Side-chain preferences of a nanobody against a bacterial DUF4258 protein

A tyrosine set among acidic residues, where a strand gave way to a loop, marked the site studied on the target, a bacterial DUF4258 domain-containing protein. Nothing was measured; all structures and outcomes were computed predictions.

Target: MTINDIQSKIKSKQYSFSDHAVKRMIKRAIYRHEVEDAINQGEIIEEYPDDKYSPSCLIYGKTSKGRDLHVQVSVPPTTVIITAYEPDPKEWLNCKIRR

Starting nanobody: EVQLVESGGGLVQPGGSLRLSCAASGFTDSRHNMYWVRQAPGKGLEWVATIRGIDGSAYYVDSVKGRFTISRDNAKKSLYLQMNSLRAEDTAVYYCARRDMPYDGYSGGGGDPPYRGQGTLVTVSS

Predicted structure:
Amino acid sequence: MTINDIQSKIKSKQYSFSDHAVKRMIKRAIYRHEVEDAINQGEIIEEYPDDKYSPSCLIYGKTSKGRDLHVQVSVPPTTVIITAYEPDPKEWLNCKIRR
Amino acid sequence: EVQLVESGGGLVQPGGSLRLSCAASGFTDSRHNMYWVRQAPGKGLEWVATIRGIDGSAYYVDSVKGRFTISRDNAKKSLYLQMNSLRAEDTAVYYCARRDMPYDGYSGGGGDPPYRGQGTLVTVSS
């Protein structure tokens, strides 16, 4: 699965948010358009092929206002936003490398 | 069950070199990120290096850049840390580690890697 495949689903609105993602986004004041911006400008930084429910990946991207976001997305057959957060610099080098 | 076993530690003079090895069992998938972390006496864990599963790219804490090289051999299921130009401050127990679950998506926080071995001691002393 490539970043382009995920970006295509986002641009065509062929995706959904999990309940978990919605709750986290509300608490973290992360809006739908910020998640879309981050994915559309983003890159896959980790893969989770062994996720027990569905394979997924982690995307790093910036919003249009320069906010750094991580977005976890399931890979096909369905595209679901699993969670979104601002990466903690104590845990991430340059928002991309898990330390 | 994932098992990681470090080896190759020892006593070395400043400016010397050592090569650490990590034998991995219980998993064979090269897509997992692998890490070296270290713990100096009386200190917490310090991240040293990562090799990414996605593309094999390597990243280092600033204090070891240019001196340490992380590498992996997927056929041997092994991870390595080549340490050159060793300094007294590199003295620590070195652990290889794996982190393969999403951060903060399900667990609510960061922390030490969930899988690491017993460690191998590197002492840099004249």

Numbering ran sequentially along each chain, without an antibody scheme. Every edit was made to the binder. Each design was built on and compared with the reference, the best so far, initially the starting nanobody.

The first design combined Y35H in CDR1 with D100E and Y103D in CDR3. Y35 hydrogen-bonded to target R98, Y103 grazed it, and D100 lay near target D50. With these edits applied, predicted binding stayed flat. H35 kept the tyrosine's packing and backbone bond, suggesting that either ring could serve.

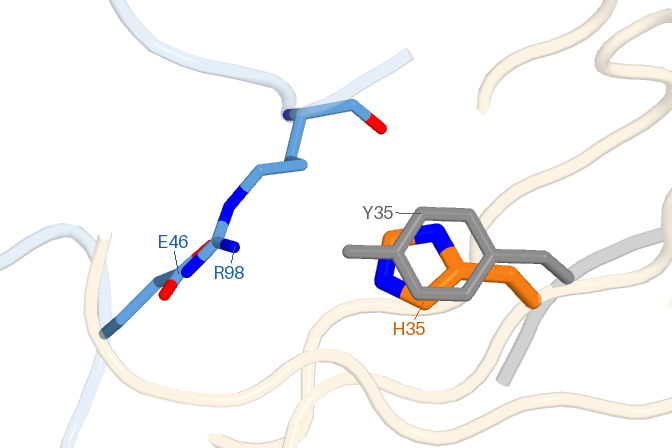
Y35H beside target E46 and R98, with the old side chain gray, the new orange and target residues blue. In every panel, a dashed line is a polar contact in that particular model; only those that persist from model to model count as bonds in the text.

Y103L, Y106H and G110S altered CDR3, where Y106 rested against target I82. When they were introduced, the model showed steady binding. H106 left I82, while the S110 backbone bonded to target E91, perhaps in compensation.

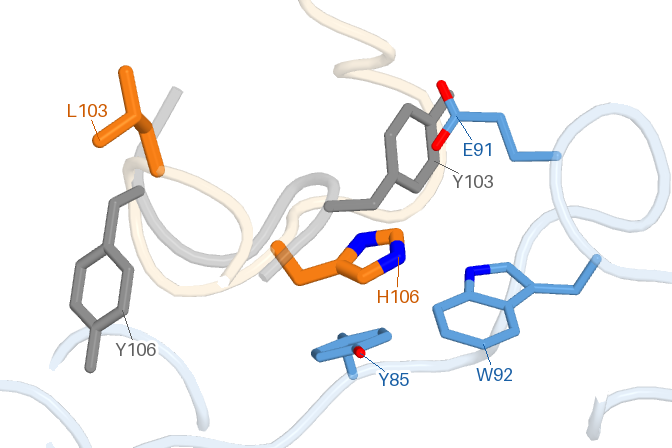
Y106H and Y103L near target Y85, E91 and W92, with the old binder overlaid on the new pose.

D29I and R31V changed CDR1 beside target P49, and Y106L replaced the ring against target I82. This design registered no change in predicted affinity. V31 still met P49, but L106 only brushed target R28, so the ring's packing seemed dispensable.

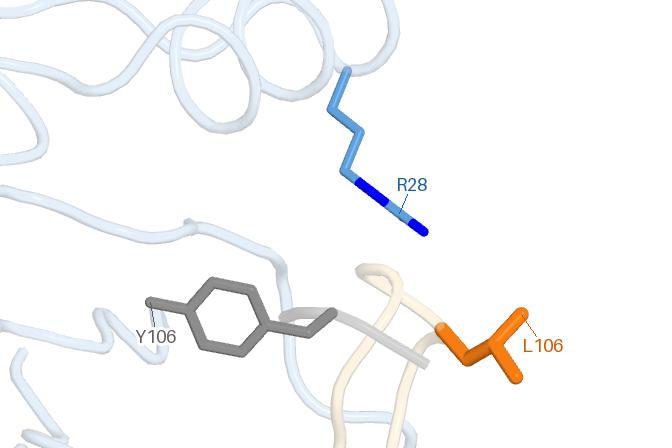
Y106L near target R28, with the old binder overlaid.

R31H and R99N replaced arginines lying against target P49 and R98, respectively. The pair was flagged as probably looser than the reference. No reliable pose emerged, so contacts could not explain the loss.

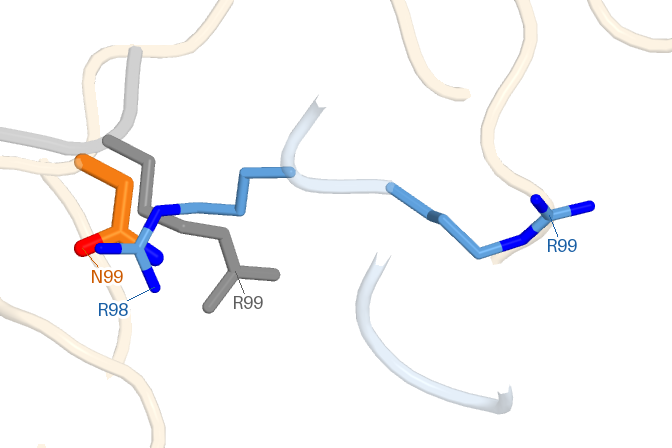
Binder R99N near target R98 and R99.

G105Y and G111Y enlarged two CDR3 glycines, of which only G105 grazed the target, around H20. With both applied, computed binding stayed level. Y105 bonded to target D51 and covered target I82 as Y106 left it, possibly an even exchange.

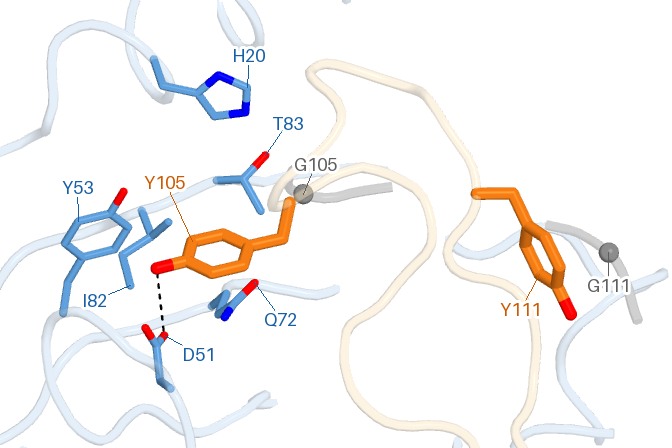
G105Y and G111Y with target H20, D51, Y53 and I82.

M101P and P113Y replaced a CDR3 methionine that skimmed target Y48 and R98 and a proline without lasting contact. Their introduction gave tighter predicted binding, and this design became the reference. Binder P101 and H32 both settled against target Y48, which may have outweighed lost bonds to the target R98 backbone.

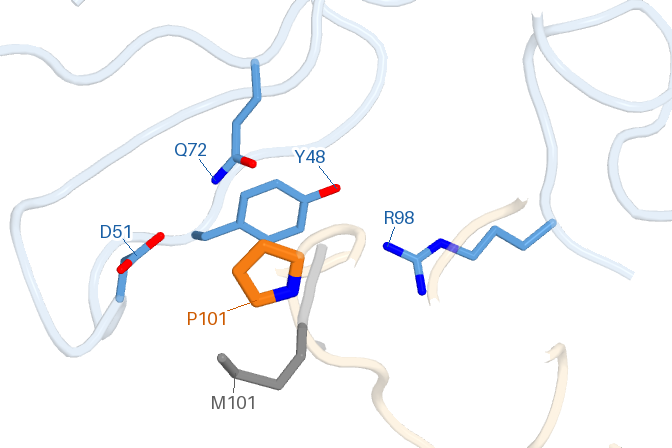
M101P near target Y48, D51, Q72 and R98.

D100W, D104Y and G105Q followed. The D100 backbone had bonded to target R98, D104 had paired with target R24, and G105 had brushed target R28 and Y85. The design showed a large gain in predicted affinity and became the reference. W100 kept the backbone bond, Y104 bonded to target D51 and lay against target Y53, and Q105 bonded to target E91 and R98. The larger polar side chains plausibly tied CDR3 to two target loops.

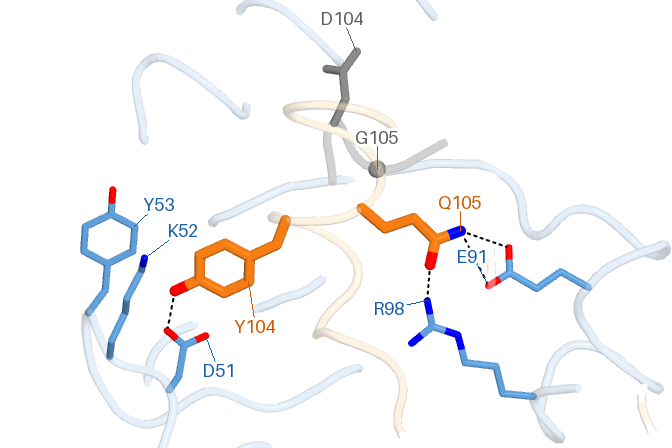
D104Y and G105Q with target D51, Y53, E91 and R98, with the old binder overlaid.

Y104D and Q105G reverted the residues reaching those loops, leaving W100. This design was flagged as probably far looser than the reference. D104 returned to target R24 and R28, and G105 held nothing steadily. Those salt bridges apparently could not replace the pair's contacts.

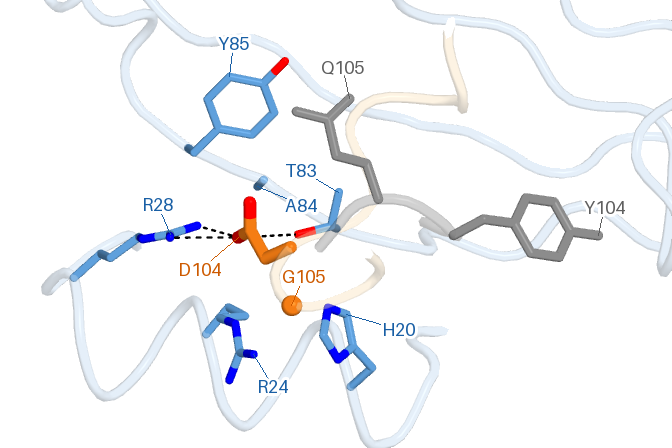
Y104D and Q105G with target H20, R24 and R28, with the old binder overlaid.

F27Y, T50D and P102Y spanned all three CDRs. F27 grazed target D50, T50 bonded to the target R98 backbone, and P102 nestled against target Y48, L58 and Y85. With these applied, predicted binding fell. Binder D50 lost the threonine's bond, and Y102 shifted toward target E91 and W92; either might have been responsible.

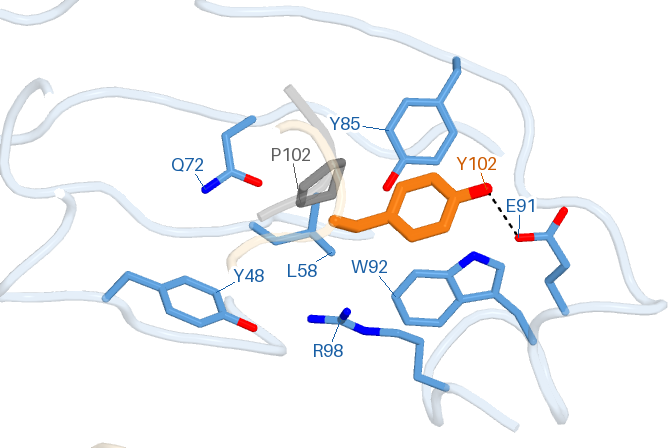
P102Y among target Y48, L58, Y85, E91 and W92.

N33D, R98N and Y103I replaced, respectively, a hydrogen-bond partner of target E46, a salt-bridge partner of target D50, and a ring against target H20 and I82. Introducing them produced far looser modelled binding. The pose was too uncertain to interpret, although an aspartate beside E46 could have been repelled.

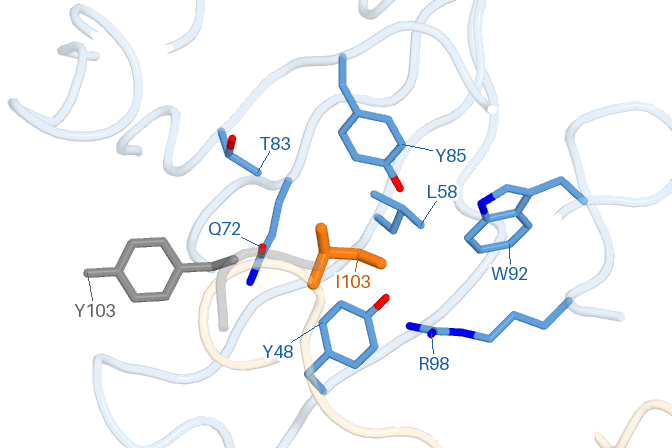
Y103I with target Y48, Q72, T83 and Y85.

H32Y, W100D and P101G changed residues contacting target D50, R98 and Y48, respectively. The design gained predicted affinity and became the reference. Y32 spread across target Y48, P49 and D50, bonding to the D50 backbone, and binder T28 also bonded to D50. Position 100 kept its backbone bond, while G101 made only glancing contacts. A better-seated CDR1 was the likely reason, though no edit was isolated.

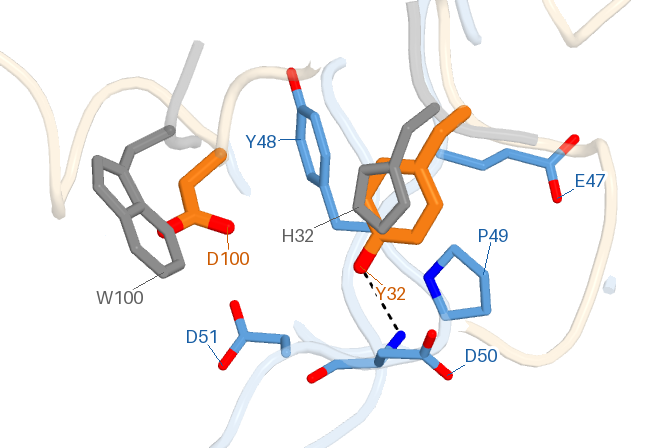
H32Y and W100D with target Y48, P49 and D50.

R31N and P102E replaced an arginine paired with target E47 and the proline against target Y48, L58 and Y85. They were flagged as probably much looser than the reference. N31 hydrogen-bonded to E47. E102 paired with target R98 but lost Y48 and L58 and approached target E91, suggesting that an acid suited this largely nonpolar patch poorly.

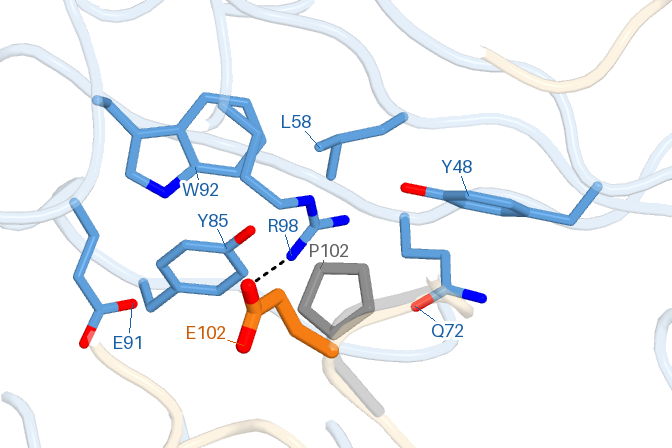
P102E among target Y48, Y85, E91 and R98.

D29F and Y104D replaced an aspartate without steady contact and the tyrosine along target D51, K52 and Y53. With both applied, predicted binding stayed about flat. D104 sat near the like-charged D51, and bonds to target I45 and E46 disappeared. The contacts did not explain this tolerance, which cautioned against crediting Y104 alone for the earlier gain.

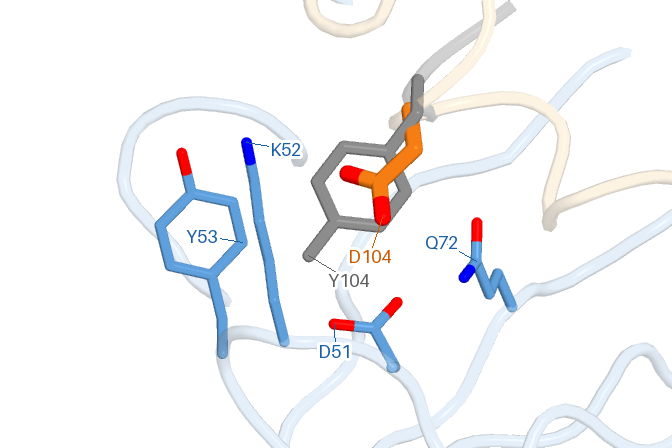
Y104D beside target D51, K52 and Y53.

P102G and Y104G removed the rings facing the target's Y48 patch and D51 loop. Once they were introduced, the model showed far looser binding. The glycines made only backbone bonds, to target Q72 and H20. Lost packing and a more flexible CDR3 were plausible causes.

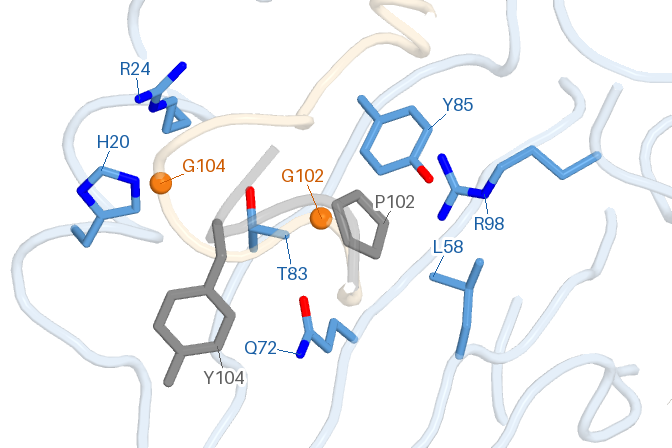
P102G and Y104G with target H20, L58, Q72 and Y85.

T50S, R99M and P102I came next. T50 had bonded to the target R98 backbone, binder R99 had paired with target E91, and P102 had occupied the Y48 patch. The design lost predicted affinity. The pose changed, with S50 and M99 disengaged and I102 against target E47 and P49, suggesting that the original residues together helped orient the binder.

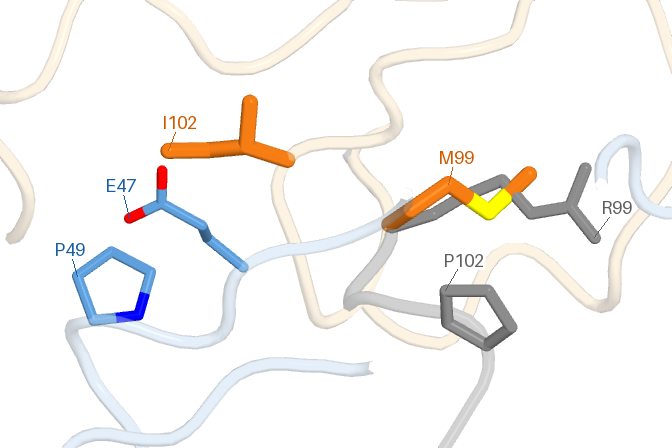
P102I and binder R99M with target E47 and P49, with the old binder overlaid.

I54F and P102Y enlarged the CDR2 isoleucine lying along target I44 to E47 and that same proline. The pair was flagged as probably far looser than the reference. Both new rings made only slight contact, and bonds to the target I45 and R98 backbones vanished, as though the bulk prevented close seating.

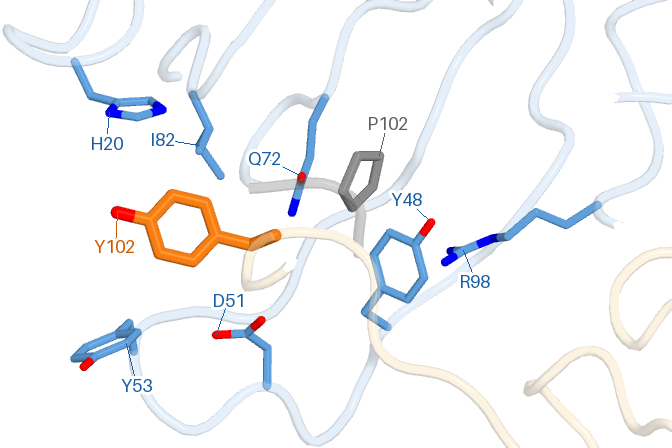
P102Y with target H20, Y48 and Q72.

T28M, Y32H and Y59W altered two partners of target D50 and a CDR2 ring on target I97. With these applied, predicted binding went down. W59 kept its packing and H32 bonded to D50, but M28 disengaged and the packing of Y32 was lost, pointing to CDR1 as the likely cause.

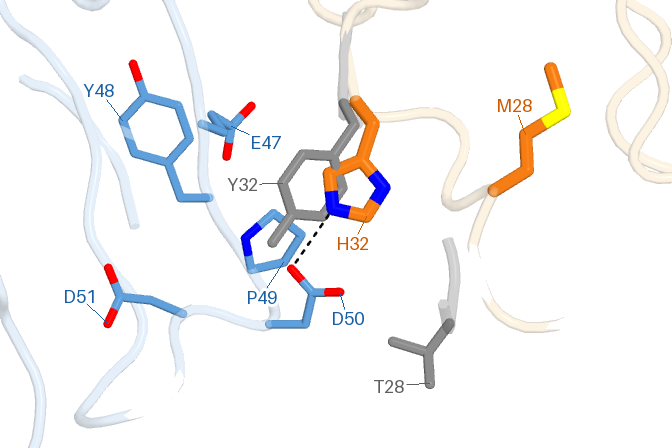
Y32H and T28M beside target Y48, P49 and D50.

The best design overall carried H32Y, M101G, D104Y, G105Q and P113Y. It had a confidently modelled interface and was predicted to bind far better than the start.

Final nanobody: EVQLVESGGGLVQPGGSLRLSCAASGFTDSRYNMYWVRQAPGKGLEWVATIRGIDGSAYYVDSVKGRFTISRDNAKKSLYLQMNSLRAEDTAVYYCARRDGPYYQYSGGGGDYPYRGQGTLVTVSS

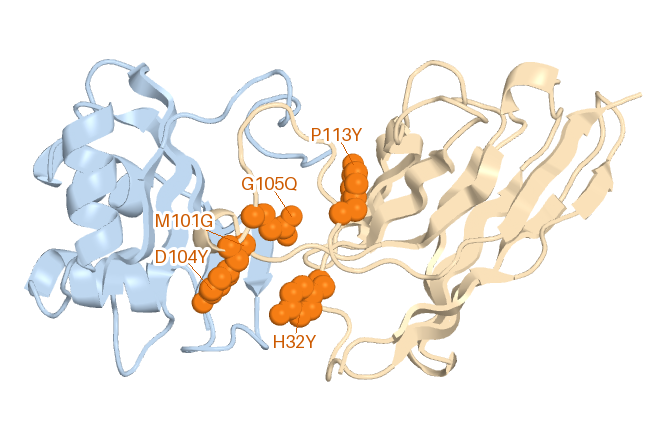
The final complex, with the target pale blue, the binder pale orange and side chains differing from the start as orange spheres.

The predictions favored a binder that covered target Y48 and the neighboring strand and loop. In CDR1 this meant tyrosine at 32, with hydrogen-bonding T28 and N33 and basic R31 facing the target's acids. In CDR2 it meant aliphatic I54 along the strand, with T50 and R52 bonding to target backbone. In CDR3 they favored compact P102 against target Y48, L58 and Y85, arginine at 99 near target E91, an aromatic ring at 103, and Y104 together with Q105, although one design tolerated losing Y104. They disfavored every design that replaced P102, whether with a charged, bulky or flexible residue, though each also carried other edits.